The target was a bacterial protein containing a NIPSNAP domain. The site lay mostly on helices, with neighboring strands and loops contributing to a mix of charged, polar and hydrophobic side chains.

Target sequence: MIYELREYRIKPGCLQEFVRFMDEELLPFQASKGVTVVGSFTVPQDPSRYVWIRAFANERERERICQAVYGSSEWEERFGPKCDELMEAQGLQVSLLEPTPGSRLQ

The binder was a nanobody, which began as: EVQLVESGGGVVQPGGSLRLSCVASRITVSISVMAWYRQTPGNQRDWLATIIADGSTRYADSVKGRFTVSRDNAKNTVYLQMNSLRPEDTALYYCRDPANRYWGQGTLVTVSS

Predicted structure:
């Protein structure tokens, strides 16, 4: 499995709405396209941060699934605009991760 | 880190044409979803066009028939051909990798007499 750590900055006052949007709409949509959602998190005492981890079987599957997610009309018309409404334009970090031999996530 | 550099903006008269370029580094455009956006006065960036790995394209209704997105994989570059430009097309134009949410710096297009 390969993993992506996704770290977002959320606009002031928007965290509760963003968490609901992710939990109820965007993460289920990503899962419907084949994304494995490993977990989603907020940072205690920092309402500007949202963190989540997704996984793919390998790099080829990541490419295929990302075409299905981000190339979709649902992304352009609904999910992308909603993210842009609630997230800061800056401060996003995406890290591609691979498990260490001792990791419980393989 | 991914870098996206837009160019080709300028001043053009109504009815004119421009071709914008987006040169990418540390991301391969041939296997990525790449998109164009613009930002007009009013603070929102509007989606305009998307090109995916197989070369399929989609367009916002406001630009369909006038704008064409394409790419040159050898140059790792995405293009936006803009024809029949109107004053309302005046904006800062950005290319984007939606999967990783990277923005370029933008290139300014002004359509005026």
């Amino acid at each position: 499995m390969i993993y992506e750590l996704r770290e977002y900055r959320i606009k002031p006052g928007c965290l509760q709405e963003f968490v609901r949007f992710m939990d109820e709409e965007l993460l289920p949509f990503q899962a419907s396209k084949g994304v494995t959602v490993v977990g989603s998190f907020t940072v205690p005492q920092d309402p500007s941060r949202y963190v989540w981890i997704r996984a793919f079987a390998n790099e080829r599957e990541r490419e295929r699934i990302c075409q299905a997610v981000y190339g979709s009309s649902e992304w352009e018309e609904r999910f992308g605009p909603k993210c842009d409404e609630l997230m800061e334009a800056q401060g996003l970090q995406v890290s591609l991760l691979e498990p260490t031999p001792g990791s419980r996530l393989q | 880190e991914v870098q996206l550099v837009e160019s080709g903006g300028g001043v053009v008269q109504p009815g004119g044409s421009l071709r914008l370029s987006c040169v990418a580094s540390r991301i391969t455009v041939s296997i990525s979803v790449m998109a164009w956006y613009r930002q007009t006065p009013g603070n929102q960036r509007d989606w305009l066009a998307t090109i995916i790995a197989d070369g399929s394209t989609r367009y916002a209704d406001s630009v369909k028939g006038r704008f064409t997105v394409s790419r040159d994989n050898a140059k790792n570059t995405v293009y936006l051909q803009m024809n029949s430009l109107r004053p309302e097309d005046t904006a800062l134009y950005y290319c984007r990798d939606p999967a990783n949410r990277y923005w370029g710096q933008g290139t300014l297009v002004t359509v005026s007499s």

All structures and outcomes here were computed rather than measured, so read every binding effect as a prediction. Numbering runs sequentially along each chain, without an antibody scheme.

In the starting model, the binder's CDR1 loop lay against target Glu63, Gln67, Tyr70 and Gly71. CDR2 shared Gln67 and reached Glu76, which also met the binder's framework residue Trp47. CDR3 covered target Tyr70 and formed salt bridges to Asp84 through its own Arg96 and Arg101. Each round edited the best design so far and was judged against it.

## Round 1: R58E and A99S

The first edits were R58E and A99S. The predicted outcome was a large loss of affinity. Binder Arg58 had formed a salt bridge with target Glu76 and a hydrogen bond to the Gly71 backbone, so a glutamate there plausibly brought repulsion. The variant had no reliable pose, however, and the polar Ser99, replacing an alanine against target Tyr70, may have contributed.

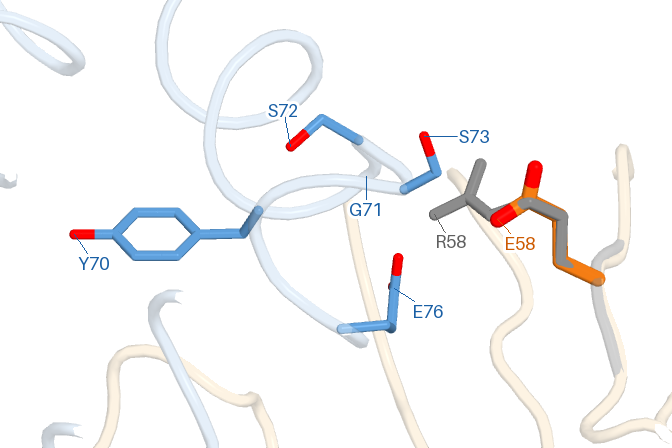
R58E laid onto the earlier pose, with the old side chain gray, the new one orange, and target residues including Gly71 and Glu76 blue. Dashes in these pictures mark polar contacts in a single prediction; a bond that most other predictions lack is treated as absent in the text.

## Round 2: S32K and R101L

Engineered into the starting design, S32K and R101L loosened predicted binding. Binder Leu101 touched target Tyr8 and Leu92 but gave up the arginine's salt bridge to Asp84 and its packing against Cys83 and Met87. Binder Lys32 found no lasting partner, and Ile31 lost hold of target Glu63 and Gln67. The hydrophobic contact apparently could not repay these losses.

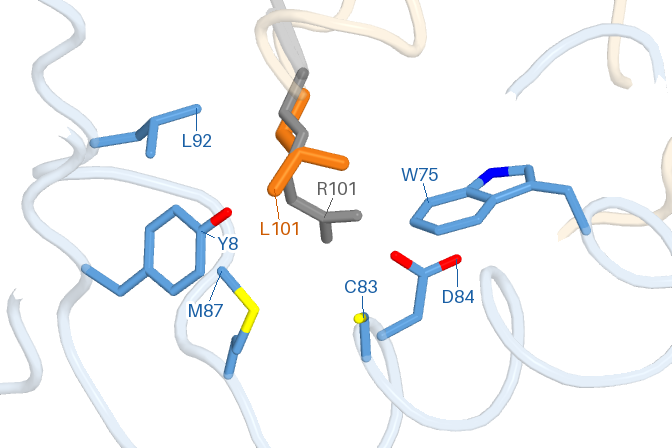
R101L among target Tyr8, Cys83, Asp84, Met87 and Leu92.

## Round 3: T50D and P98V

When T50D and P98V were introduced, modeled binding was greatly weakened, and no dependable pose emerged. Binder Thr50 had only grazed target Glu76, but an aspartate there may have brought like charges together. Replacing binder Pro98, which rested on target Tyr70, could also have reshaped CDR3.

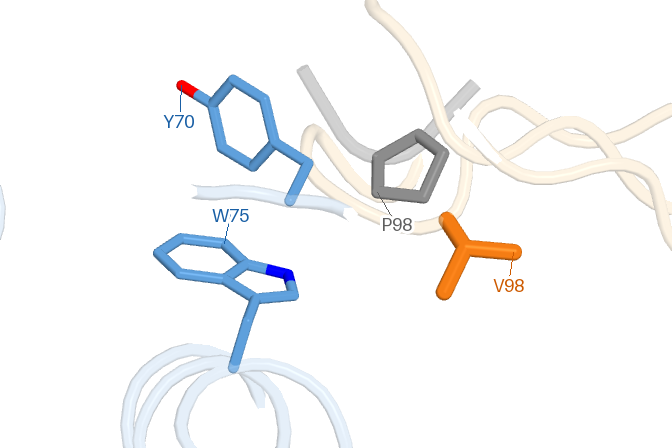
P98V beside target Tyr70 and Trp75.

## Round 4: S32T and P98E

For S32T with P98E, the prediction was a steep loss of affinity. The binder could not be placed with confidence. Its Ser32 had hardly met target Gln67, so suspicion fell more on Glu98, which put a charge where proline had offered target Tyr70 a nonpolar surface.

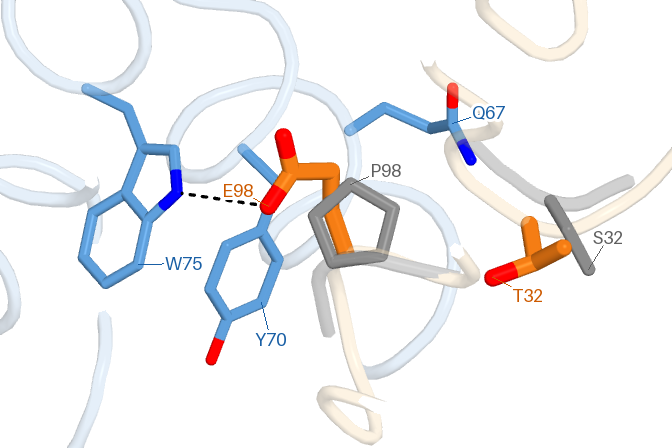
P98E and S32T with target Gln67, Tyr70 and Trp75.

## Round 5: I31V and P98L

Built into the starting design, I31V and P98L tightened predicted binding. Binder Val31 kept the packing against target Glu63 and the backbone hydrogen bond to Gln67, while binder Leu98 took proline's place against target Tyr70. Binder Val33 lost touch with target Gly71. Leucine may have fitted the aromatic ring better, but the contacts did not explain the gain. Both edits were carried forward.

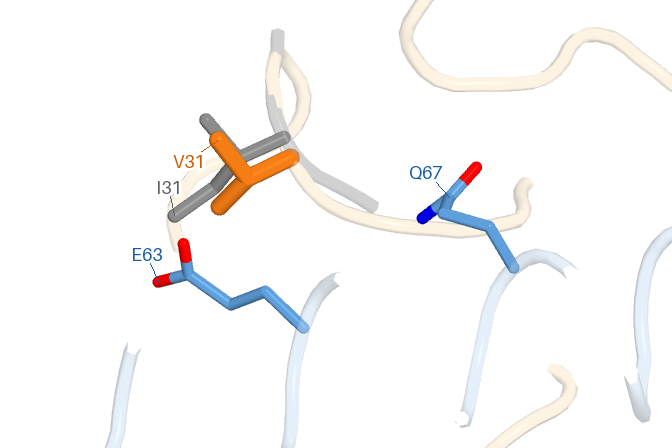
I31V next to target Glu63 and Gln67.

## Round 6: V31A and R58T

When V31A and R58T entered the best design so far, computed binding was much weaker, with no trustworthy pose. Threonine lacked the charge and reach that had let binder Arg58 engage target Glu76 and the backbone of Gly71 and Ser72. Alanine also offered less surface to target Glu63. Either change could have been responsible.

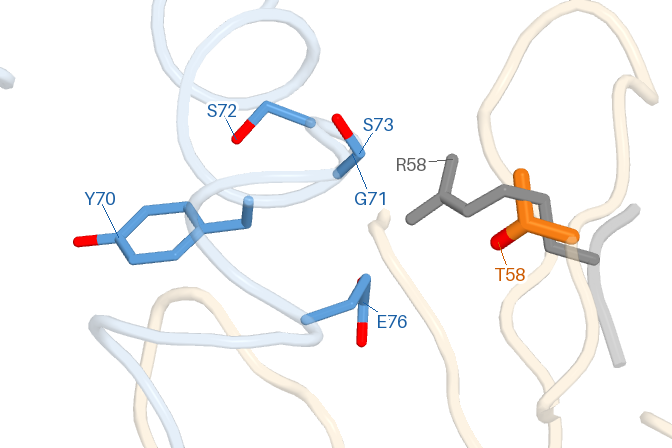
R58T near target Gly71, Ser72 and Glu76.

## Round 7: R58G and L98Y

Next came R58G and L98Y. The predicted outcome was a large drop in affinity, and the pose was again uncertain. Glycine removed the side chain that had paired with target Glu76, while tyrosine may have been too bulky for leucine's spot against target Tyr70.

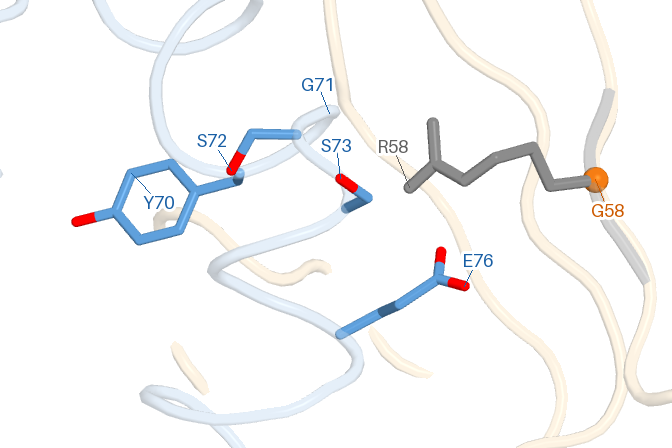
R58G laid onto the earlier pose, with target Gly71, Ser72 and Glu76.

## Round 8: V33H and A99V

Added to the best design so far, V33H and A99V sharply loosened predicted binding and left no convincing pose. Binder Val33 had nestled against target Gln67 and Tyr70, where a larger, more polar histidine may have fitted poorly. Binder Ala99 had hydrogen-bonded through its backbone to target Arg6, an arrangement that valine's branching close to the main chain might have disturbed.

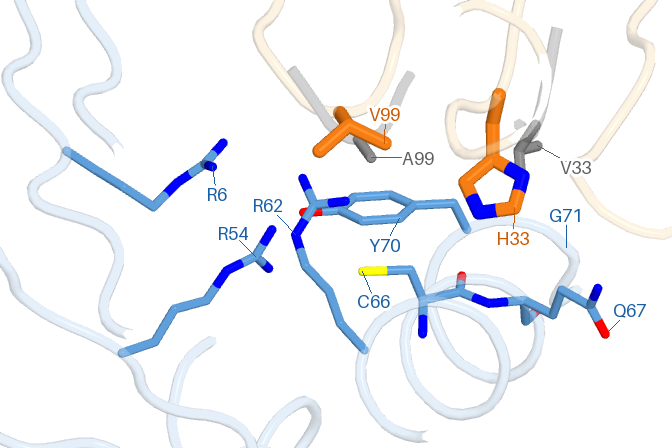
V33H and A99V with target Arg6, Cys66, Gln67 and Tyr70.

## Round 9: V29S and A99Y

When V29S and A99Y were introduced, modeled binding improved. Binder Tyr99 kept alanine's contacts with target Arg6, Cys66 and Tyr70, then reached further to lie against Glu4 and hydrogen-bond with Glu4 and Arg62. A tyrosine hydroxyl can both donate and accept hydrogen bonds, which suits such an acidic and basic pair.

Binder position 29 had no stable contact before or after, making Tyr99 the likelier cause, though it was not tested alone. Target Gln67 meanwhile lost its bonds to binder Val31 and Ala53 and gained contact with binder Ile52. Both edits were kept.

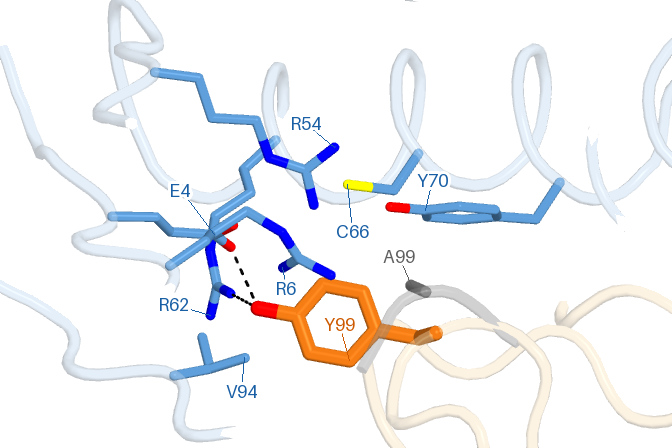
A99Y among target Glu4, Arg6, Arg62, Cys66 and Tyr70.

## Round 10: V33T and A53S

For V33T with A53S, the predicted outcome was a large loss of affinity. Binder Ser53 gained hydrogen bonds to target Glu63 and Gln67, while binder Thr33 stayed against target Tyr70 but lost Gln67. Hydroxyl groups must shed water to enter an interface, so the new bonds may have earned too little to offset the lost packing.

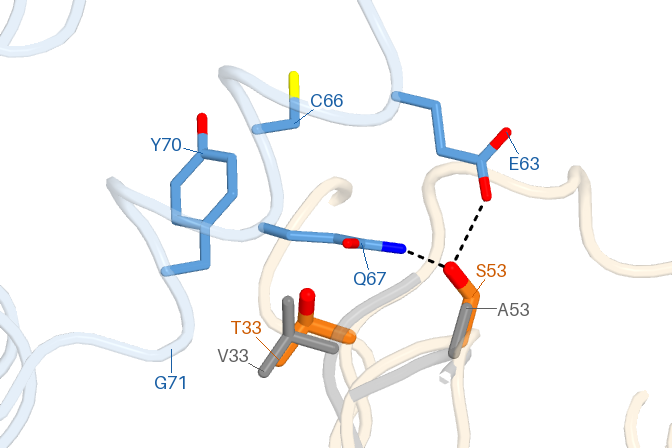
V33T and A53S with target Glu63, Gln67 and Tyr70.

## Round 11: I52L and A53Y

Engineered into CDR2, I52L and A53Y tightened predicted binding. Binder Leu52 leaned on target Gln67 as isoleucine had, and binder Tyr53 restored a backbone hydrogen bond to that glutamine. Binder Leu98 also settled against target Tyr70. Since the new bond came from the backbone, the benefit may have reflected better seating of the loops. Both edits joined the best design so far.

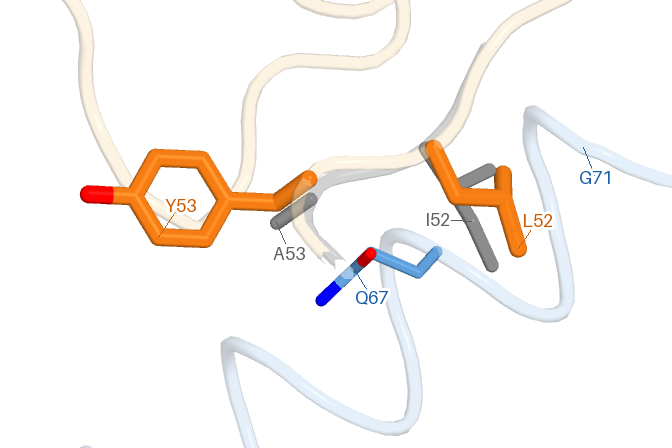
I52L and A53Y beside target Gln67 and Gly71.

## Round 12: S30G and S32D

When S30G and S32D were introduced, computed binding was essentially unchanged. Binder Gly30 lost serine's hydrogen bond and packing with target Glu63 but kept the backbone bond to Gln67. Binder Asp32, like the serine before it, had no regular partner. Neither serine side chain seemed essential, and the edits were not kept.

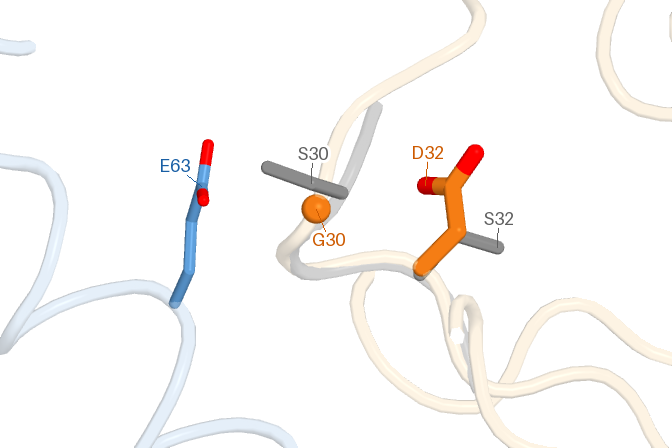
S30G and S32D with target Glu63.

## Round 13: V31T and Y53S

This round paired V31T with Y53S. The prediction was a large fall in affinity. Binder Val31 had rested against target Arg62, Glu63 and Cys66, whereas the similarly shaped but polar threonine held none of them, suggesting a need for nonpolar surface. Binder Ser53 again added hydrogen bonds to target Glu63 and Gln67, but binder Leu98 slipped off target Tyr70.

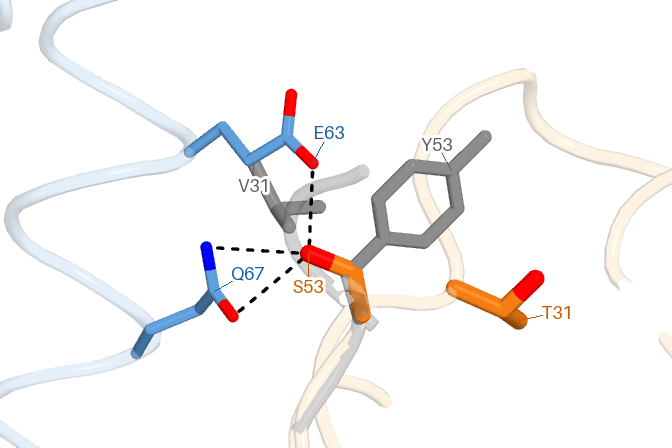
V31T and Y53S near target Glu63 and Gln67, with the old binder laid onto the new pose.

## Round 14: R96K and L98A

Built into CDR3, R96K and L98A greatly loosened modeled binding. Binder Lys96 still paired with target Asp84, binder Ala98 still touched target Tyr70, and binder Thr50 gained a hydrogen bond to target Glu76. The contacts therefore left the loss unexplained, although alanine buries less surface than leucine and lysine has fewer ways to hydrogen-bond than arginine.

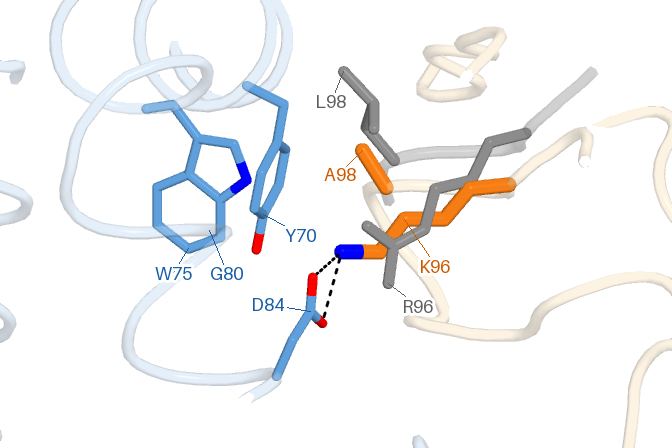
L98A and R96K with target Tyr70, Trp75, Gly80 and Asp84.

## Round 15: V33Y and Y99F

With V33Y and Y99F introduced, predicted binding was severely weakened, and no reliable pose remained. Phenylalanine lacked the hydroxyl that had linked binder Tyr99 to target Glu4 and Arg62. A tyrosine at binder position 33 may also have crowded target Gln67 and Tyr70, so the hydroxyl's own worth stayed uncertain.

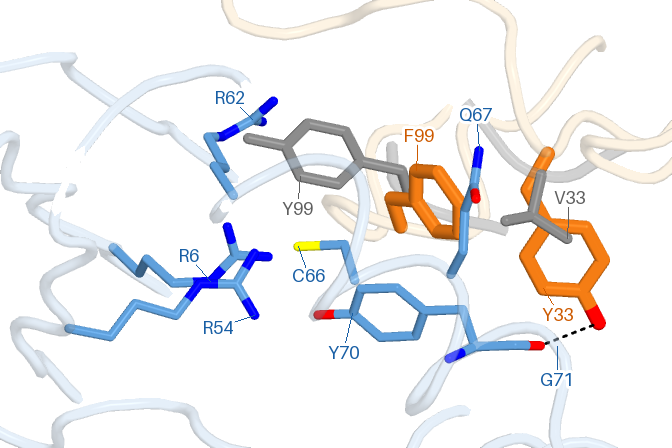
Y99F and V33Y among target Arg62, Cys66, Gln67 and Tyr70.

## Round 16: L98S and R101Y

For L98S with R101Y, the predicted outcome was a loss of affinity. Binder Tyr101 hydrogen-bonded to target Tyr8 and spread across Tyr70, Trp75, Cys83, Met87 and Leu92, but the salt bridge to Asp84 was gone. Binder Tyr37 and Thr50 picked up target Glu76, while binder Tyr53 released target Gln67. The broader contact apparently failed to compensate for the missing charge, the smaller Ser98 against target Tyr70, or both.

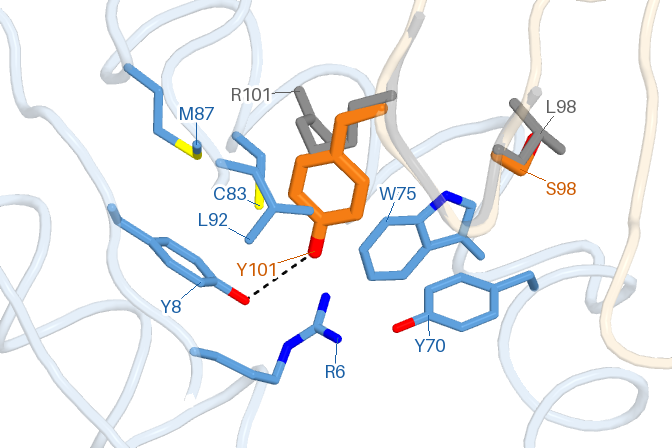
R101Y and L98S with target Tyr8, Tyr70, Trp75, Met87 and Leu92.

## Round 17: Y99K and N100H

Engineered into the best design so far, Y99K and N100H loosened predicted binding by a wide margin. Binder Lys99 lost tyrosine's hydrogen bonds and brought a positive charge close to target Arg62, a likely source of repulsion. That arginine also lost contact with binder Val31. Binder His100 gained packing against target Val94, seemingly too little to compensate.

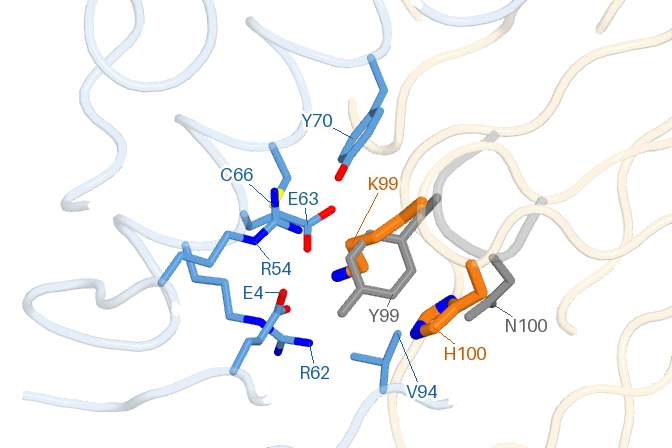
Y99K and N100H near target Glu4, Arg62, Tyr70 and Val94.

## Round 18: L52Q and R58S

When L52Q and R58S were introduced, modeled binding was greatly weakened. Binder Ser58 hydrogen-bonded to target Glu76 but lost the salt bridge and the contacts with Gly71 and Ser73. Binder Gln52 lay against target Gln67 and Gly71, and CDR1 gained backbone bonds to Gln67. Losing the arginine seemed the likelier cause, though the edits were not separated.

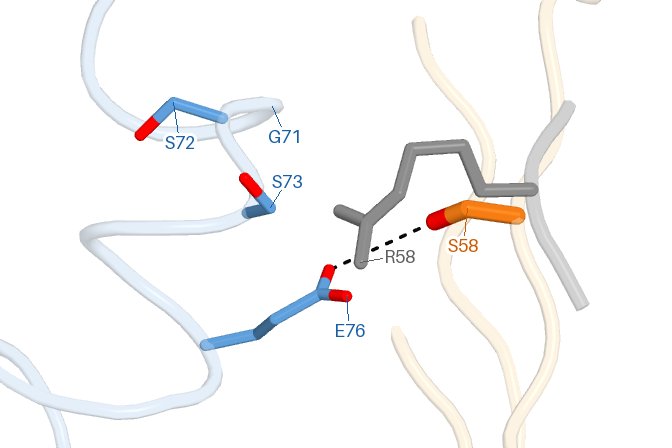
R58S beside target Gly71, Ser72, Ser73 and Glu76.

## The best design overall

The design from round 11 finished on top, with far better predicted binding than the start. It carried V29S, I31V, I52L, A53Y, P98L and A99Y.

Its sequence: EVQLVESGGGVVQPGGSLRLSCVASRITSSVSVMAWYRQTPGNQRDWLATILYDGSTRYADSVKGRFTVSRDNAKNTVYLQMNSLRPEDTALYYCRDLYNRYWGQGTLVTVSS

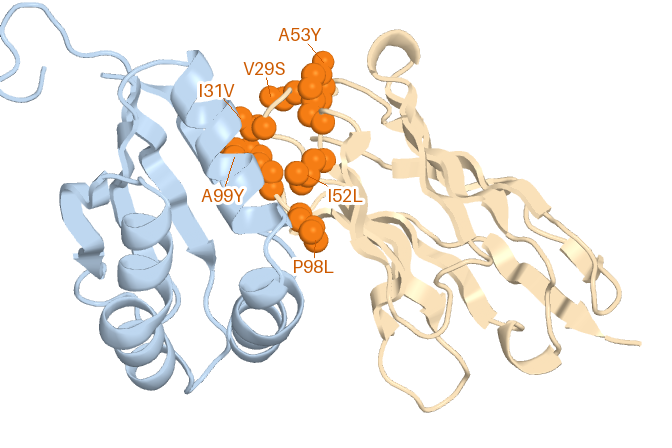
The whole final complex, with the target pale blue, the binder pale orange, and side chains that differ from the start as orange spheres.

## What this target wants

Because edits came in pairs, preferences at single positions remain inferences. The predictions favored binder arginines at 58, facing target Glu76, and at 96 and 101, facing target Asp84. Every variant that replaced one fared worse.

Around target Tyr70, they favored a compact valine at binder position 33 and leucine at 98. Tyrosine suited binder position 99, combining ring packing with hydrogen bonds to target Glu4 and Arg62. Along target Glu63 and Gln67, the favored binder had nonpolar Val31 and Leu52, with Tyr53 bonding through its backbone. Binder positions 29, 30 and 32 looked more forgiving.

The predictions argued against acidic side chains near target Glu76, a positive charge near target Arg62, rings at binder position 33, and small or polar replacements at binder positions 31, 33, 53 and 98. Above all, they favored keeping the salt bridges and nonpolar packing over trading them for extra hydrogen bonds.